Researcher: The target is a HAD hydrolase-like protein from a Chloroflexota bacterium, possibly just one domain of it. The site is a helical surface with adjoining loops, and the binder is a 93-residue minibinder.

The target sequence is MLCGMQLSAVFFTLDSIVVDDSAKPGASALLDALDARGVVSAVLTNNPSEPTRTLLETLELIPHALVGTDSERKPMPAPDLLFRACEVLDVPPWEVLLVDCSDAGRQTAASAGCLFAGMNTSGAFTIGGLEDVVGIVDGAGPSR

The starting binder is QNLENVEVSLHGLDADVELKVIEEDEDGNVTLEVTVKFKETGQEIVVIIDLEPGEEPVELTMYAFPEGDKVTVVVWAKTKKGSKKAKAEIEKQ

The two are predicted to dock like this:
């Protein structure tokens, strides 16, 4: 259980919210729900940020930050993209939940010291879909 | 300030870290000095964290990333009352 834990942010790998250039079910509603709760969001991608930004804009999925492998950033499973998102959003890594559907996302979260929600893979939380994320956020304690 | 119980976590960063209280004023405000010495280059940076009266650090989490000509070191201090952030930059060598 999440006793004593606080989440300030939910980060998504691109594949956790987009499939075949379309938003996964519940993606937009989840971003709205996070915003209503004062929980910031980021999308992390192992690709350059510009094509991903264009895709997200087309899908009307507006995270608070988007971080790609631009410049010198190492790709996941290295923690570098996650740390950059933490810097941009001014949140500590231990208050972040990373959502992904792969073992690489789990490794990224472990390397960064953040929580992991796995879609179809093991993690601190195993979820069936994006609709399960809000319950994890609501189960975490309020900010101290 | 009891610094012996502060956990220090380094992420993607190969460095020695020293913590030192360098000032405590009459009101109980504490200035914490965090010295980070990179093992590969020998470069050293100092990050200052200001703590309010009764605010005790529990854990420090540190990471560094390149940004142009510089490396940015970020320190997050988890305290009993919340969190504090500080950062510093050094030139890439």

What holds them together?

Modeller: Every structure and outcome here is computed by a prediction model rather than measured. The binder lays its strands across the target's Phe83, Pro93 and Trp94, and forms salt bridges with the target's Arg84, Glu87 and Asp90. Each variant is compared with the parent, meaning the best design so far.

Researcher: How would you describe the impact on binding of tyrosine in place of the binder's Phe65, with glycine in place of Lys85?

Modeller: Negative, the model predicts. In the parent, Phe65 on strand 5 lies against the target's Arg84 and Glu87, while Lys85 on strand 7 pairs with Glu87 and Asp90. The variant has no reliable placement. Glycine removes a charge and may loosen the strand, but neither substitution can be blamed separately.

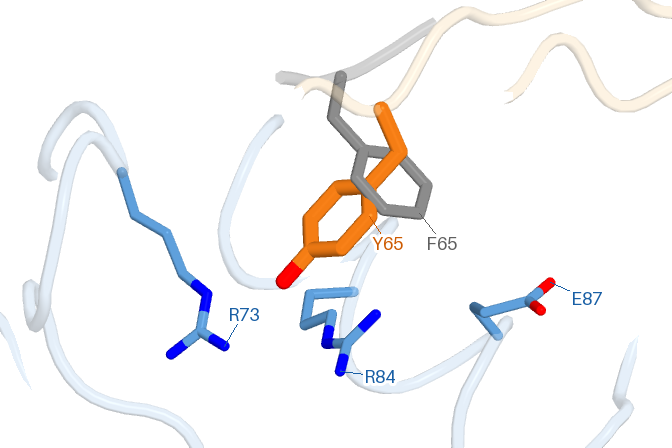
Tyrosine in place of Phe65, overlaid on the parent's pose near Arg73, Arg84 and Glu87, with the old side chain gray, the new one orange and target residues blue. Only one of the repeated predictions is pictured each time, with dashes for its possible hydrogen bonds; the text counts only contacts that most of the models share.

Researcher: Tyrosines in place of both Lys85 and Lys87: gain, loss or wash?

Modeller: A large predicted loss, with no dependable pose. Both strand 7 lysines form salt bridges with the target's Glu87, and Lys85 also reaches Asp90. Bulky, neutral rings probably suit this acidic edge poorly.

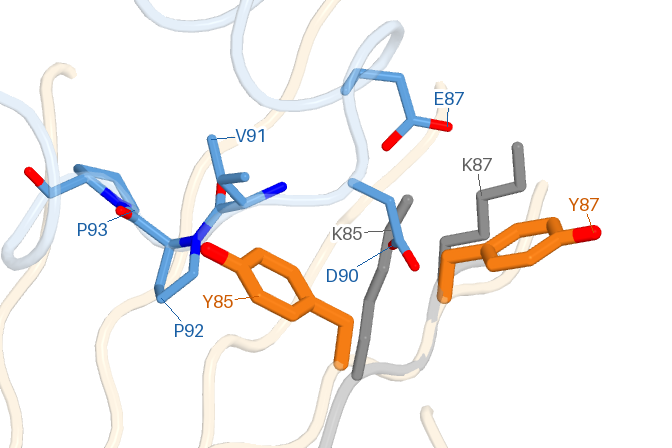
Tyrosines in place of Lys85 and Lys87, overlaid on the parent's pose near Glu87, Asp90, Val91, Pro92 and Pro93.

Researcher: With alanine in place of Val74 and isoleucine in place of Trp76, is the complex more or less stable?

Modeller: Far less stable in the prediction, which no longer settles on a pose. Both sit on strand 6. Val74 only grazes the target's Glu87, but Trp76 covers the target loop from Asp90 through Trp94. Losing that broad ring is the likelier cause, though both side chains shrink together.

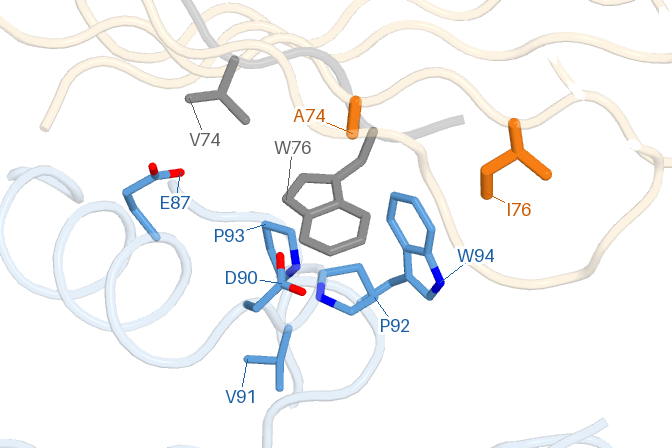
Alanine in place of Val74 and isoleucine in place of Trp76, overlaid on the parent's pose near Glu87 and Asp90 through Trp94.

Researcher: Is glutamine in place of Lys92 likely to hurt the interaction?

Modeller: No, it is expected to stay about the same. This loop lysine just brushes the target's Glu72, and glutamine makes no lasting contact, so there seems little to lose.

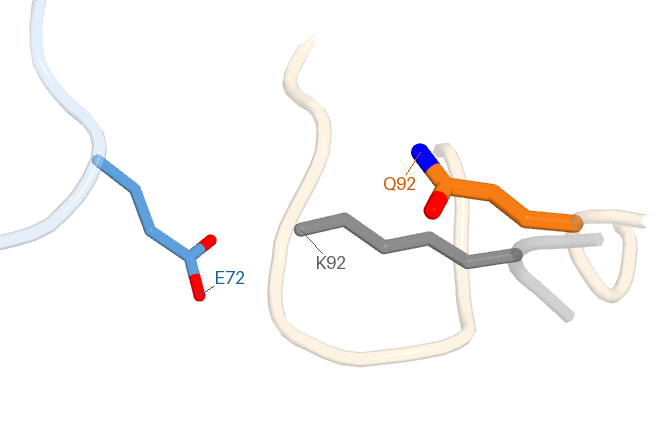
Glutamine in place of Lys92, with the target's Glu72.

Researcher: Does asparagine in place of Lys85 enhance affinity over the parent?

Modeller: No, predicted affinity is greatly diminished, and the binder's placement becomes uncertain. Asparagine is too short and uncharged to reproduce the salt bridges to the target's Glu87 and Asp90. This substitution stands alone, so it shows that the lysine itself matters.

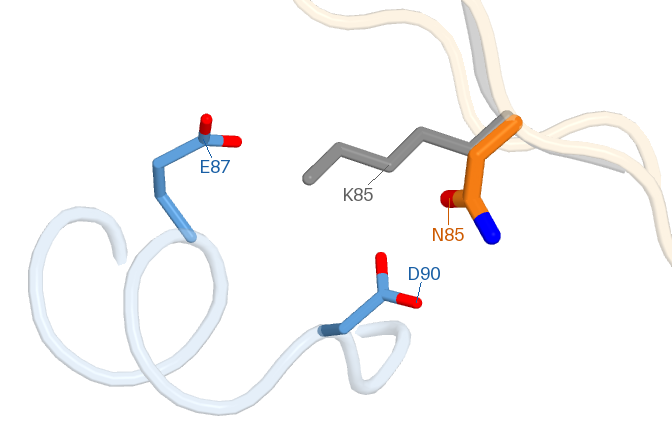
Asparagine in place of Lys85, overlaid on the parent's pose near Glu87 and Asp90.

Researcher: Does leucine in place of Thr61 weaken binding?

Modeller: No, the prediction is that it strengthens it. On strand 5, threonine touches the target's Trp94, whereas leucine reaches both Trp94 and Pro93. A longer, nonpolar side chain plausibly covers these rings better. This variant becomes the parent.

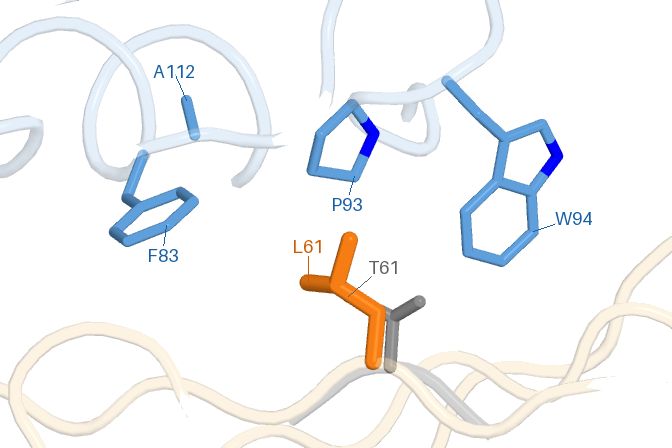
Leucine in place of Thr61, with the target's Phe83, Pro93, Trp94 and Ala112.

Researcher: What impact does aspartate in place of Phe65 have?

Modeller: Strongly negative, by the prediction, with no trustworthy pose. The ring that rests on the target's Arg84 and Glu87 is gone. An acid might seem a good partner for the arginine, but it offers little packing surface and may repel the glutamate.

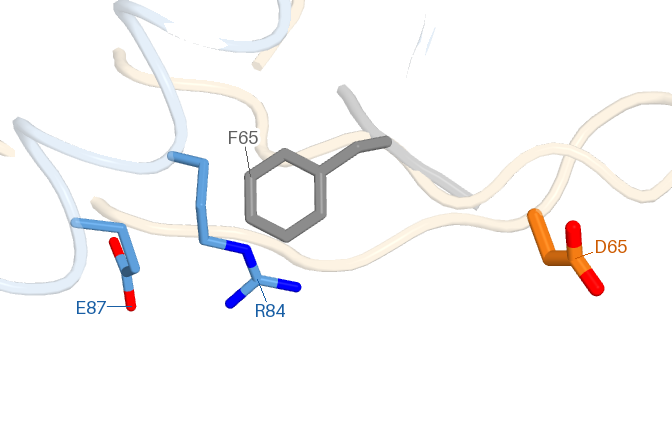
Aspartate in place of Phe65, overlaid on the parent's pose near Arg84 and Glu87.

Researcher: Methionines in place of Leu61 and Lys87: gain, loss or wash?

Modeller: A predicted wash, so the parent stays. Met61 keeps leucine's contacts with the target's Pro93 and Trp94. The binder's Met87 rests against the target's Glu87, replacing the salt bridge. That charge may be dispensable, although the two substitutions could offset each other.

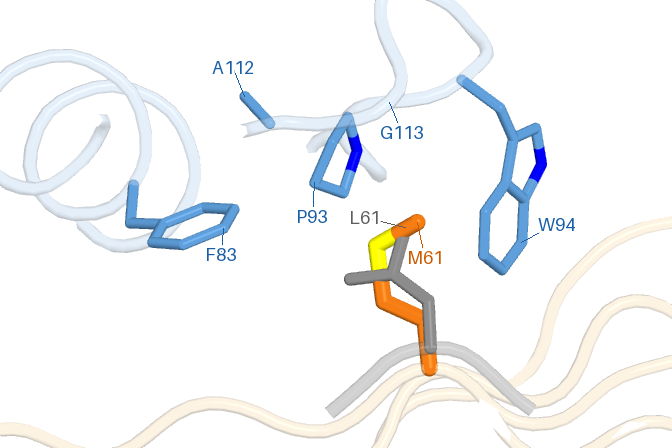
Methionine in place of Leu61, with the target's Phe83, Pro93, Trp94, Ala112 and Gly113.

Researcher: With isoleucine in place of Val74, is the complex more or less stable?

Modeller: Much more stable, as modelled. Valine hardly reaches the target's Glu87, while isoleucine, one carbon larger, sits against it. The binder's Tyr63 gains packing and a hydrogen bond with the target's Asp80, and Trp76 trades Asp90 for Phe83. Phe65 loses contact with Glu87, and Glu67 its salt bridge to Arg84. The extra carbon seems to reseat the whole sheet. This is the new parent.

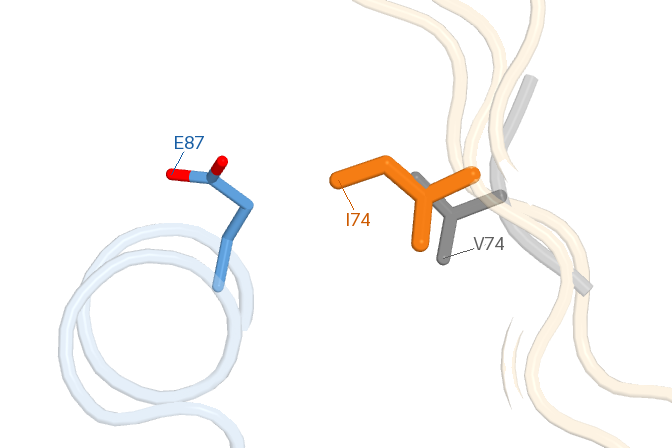
Isoleucine in place of Val74, with the target's Glu87.

Researcher: Is tyrosine in place of Phe65, together with arginine in place of Lys92, likely to hurt?

Modeller: No, the pair is predicted to help, and both are carried forward. Phe65 now only skims the target's Arg84, whereas tyrosine lies against it and hydrogen-bonds to Glu87. Arg92 forms a salt bridge with the target's Glu72, where lysine has no steady partner. The binder's Glu67 also picks up Arg73 and His11 reaches Pro79, while Ser83 loses contacts along the target loop.

Either substitution could supply the gain. The earlier loss with Tyr65 may reflect the accompanying glycine, though the parent differs too.

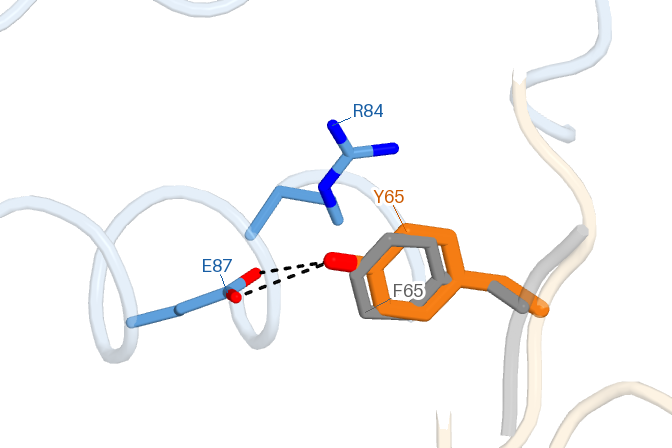
Tyrosine in place of Phe65, with the target's Arg84 and Glu87.

Researcher: Does valine in place of Leu19 enhance affinity?

Modeller: No, predicted affinity is comparable, and the parent stays. Neither side chain at this strand 2 position makes a consistent contact with the target.

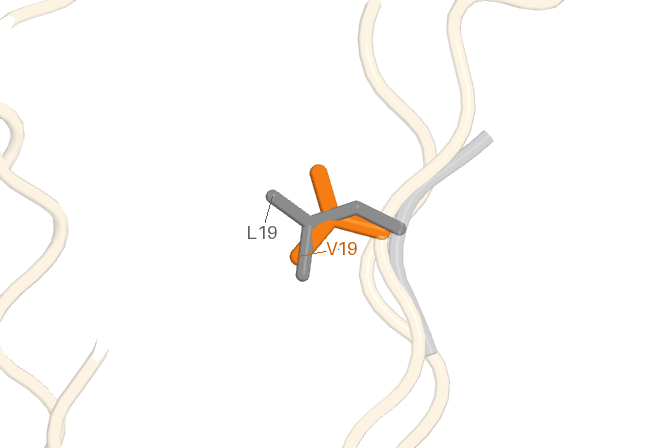
Valine in place of Leu19, with no target residue close enough to draw.

Researcher: Does threonine in place of Leu61 weaken binding?

Modeller: Yes, the predicted weakening is large. Leucine by now touches the target's Phe83, Pro93 and Trp94, while threonine scarcely reaches Trp94. The binder's Tyr63 lets go of Asp80, His11 leaves Pro79, and Trp76 returns to Asp90 and Val91. Leucine apparently helps hold the newer seating.

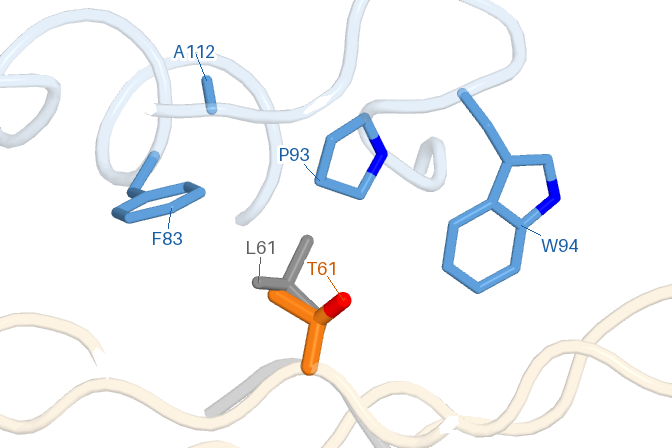
Threonine in place of Leu61, with the target's Phe83, Pro93, Trp94 and Ala112.

Researcher: How would you describe the impact of asparagine in place of Asp50?

Modeller: Very negative, according to the prediction. Neither residue at this strand 4 position engages the target, yet the binder's Tyr63 loses Asp80, His11 loses Pro79, and Trp76 picks up Asp90 and Val91. The contacts don't explain why this substitution disturbs the interface.

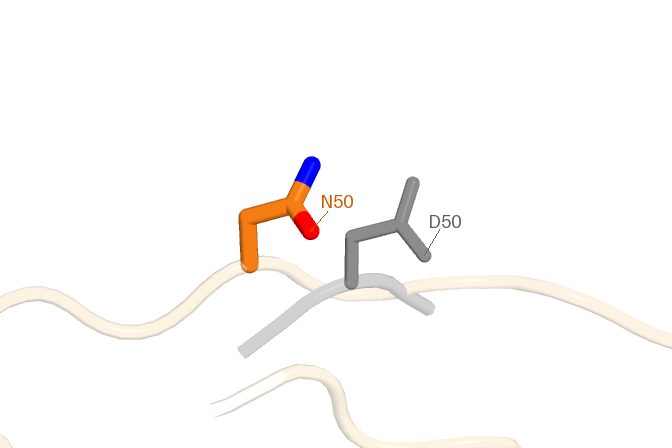
Asparagine in place of Asp50, with no target residue close enough to draw.

Researcher: Arginine in place of Glu67, plus asparagine in place of Arg92: gain, loss or wash?

Modeller: A heavy loss is predicted. Glu67 on strand 5 pairs with the target's Arg73 and Arg84, and Arg92 with Glu72. Neither replacement finds a steady partner, and the binder's Tyr63 comes away from Asp80 and Arg84. Facing two arginines with another is probably unfavorable, but the substitutions' shares can't be separated.

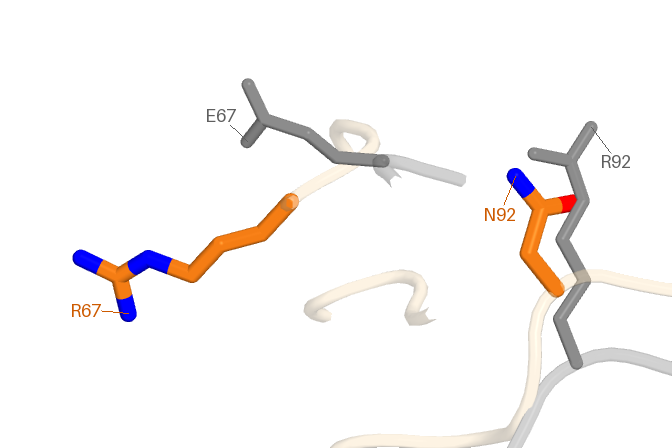
Arginine in place of Glu67 and asparagine in place of Arg92, with the old binder overlaid on the new pose and no target residue close enough to draw.

Researcher: With only alanine in place of Glu67, is the complex more or less stable?

Modeller: Much less stable in the model. The salt bridges to the target's Arg73 and Arg84 vanish and the binder shifts. Its Tyr63 and Tyr65 lose Arg84, and Arg92 separates from Glu72. Simply removing the acid is enough, which suggests it anchors this end of the interface.

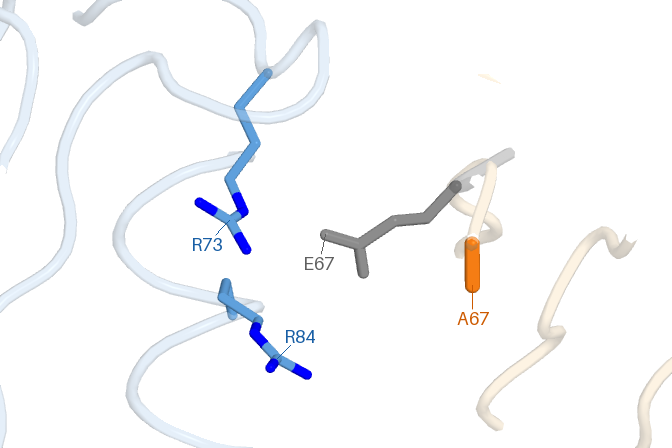
Alanine in place of Glu67, with the target's Arg73 and Arg84.

Researcher: Is valine in place of Ile74 likely to hurt?

Modeller: Yes, it is expected to hurt a great deal. Contact with the target's Glu87 becomes marginal again. The binder's Tyr63 leaves Asp80 and Arg84 and hydrogen-bonds to the backbone of Phe83, while Trp76 regains Asp90 and Val91. This supports the idea that isoleucine sets how the sheet sits.

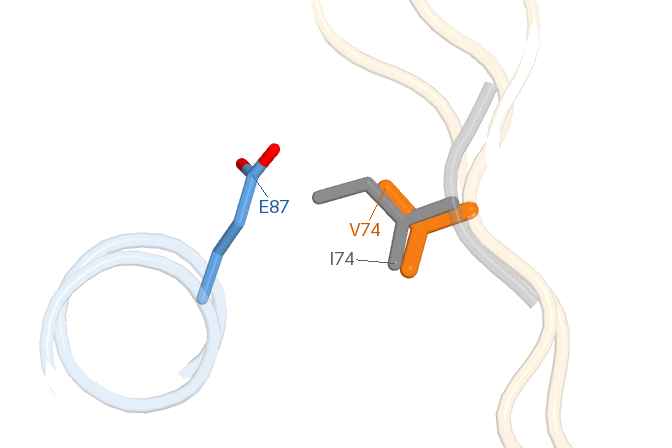
Valine in place of Ile74, with the target's Glu87.

Researcher: Does tyrosine in place of Glu67 enhance affinity?

Modeller: No, predicted affinity is diminished, though less severely than with alanine. An aromatic ring can stack on arginine, but this one keeps no contact with the target's Arg73 or Arg84. The binder's Tyr63 and Tyr65 again lose Arg84, so glutamate may hold that arginine where the rings can reach it.

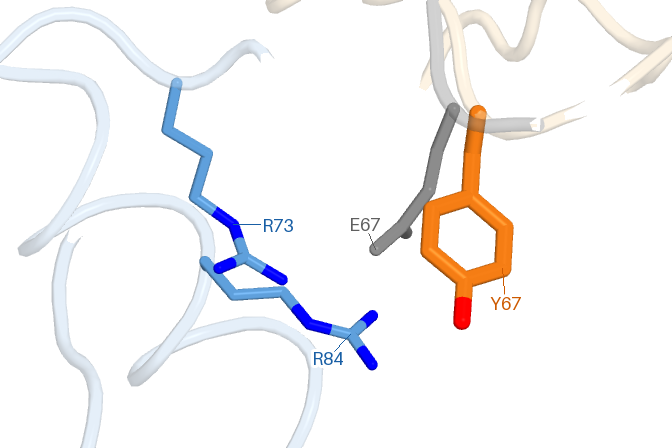
Tyrosine in place of Glu67, with the target's Arg73 and Arg84.

Researcher: Does valine in place of Lys78 weaken binding?

Modeller: Yes, sharply in the prediction, leaving no credible pose. Lys78 on strand 6 lies against the target's Trp94. Lysine's long carbon chain and positive tip can both suit an indole ring, and valine is probably too short to stand in.

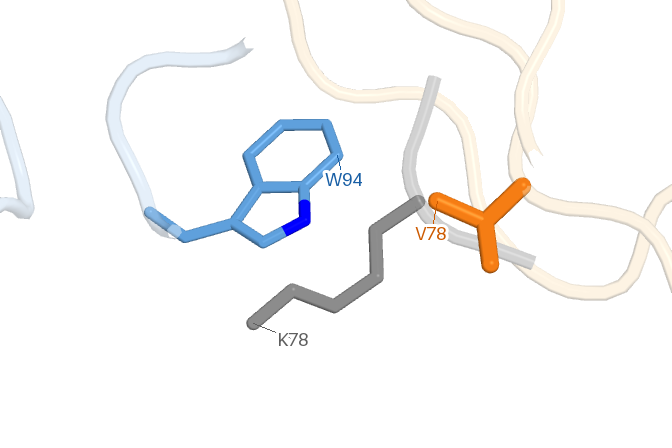
Valine in place of Lys78, with the target's Trp94.

Researcher: Which design comes out best overall?

Modeller: The one with leucine in place of Thr61, tyrosine in place of Phe65, isoleucine in place of Val74 and arginine in place of Lys92. It is predicted to bind far better than the start, with a confidently modelled interface.

Its sequence is QNLENVEVSLHGLDADVELKVIEEDEDGNVTLEVTVKFKETGQEIVVIIDLEPGEEPVELLMYAYPEGDKVTVIVWAKTKKGSKKAKAEIERQ

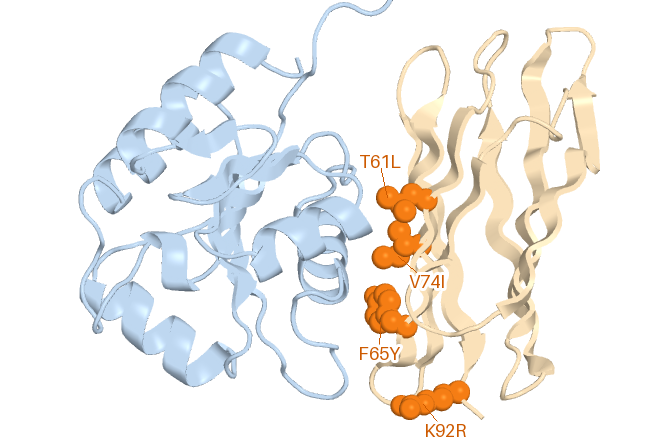
The whole final complex, with the target pale blue, the binder pale orange and side chains that differ from the start as orange spheres.

Researcher: What does this target want from a binder?

Modeller: The predictions favor broad cover of its Phe83, Pro93 and Trp94. The binder supplies that with Trp76, the long Lys78 and leucine, or perhaps methionine, at 61. They favor isoleucine at 74 against the target's Glu87, and rings at 63 and 65 along Arg84, with Tyr63 hydrogen-bonding to Asp80.

Around that core they favor matched charges: glutamate at 67 for the target's Arg73 and Arg84, and lysine at 85 for Asp90. Tyr65 and Arg92 are supported as a pair, while the binder's Lys87 looks more negotiable.

They disfavor smaller side chains at 61, 74 and 78, and probably 76, as well as aspartate at 65 and removing the charge at 67 or 85. They also favor keeping the binder's Asp50, even though it has no steady contact with the target.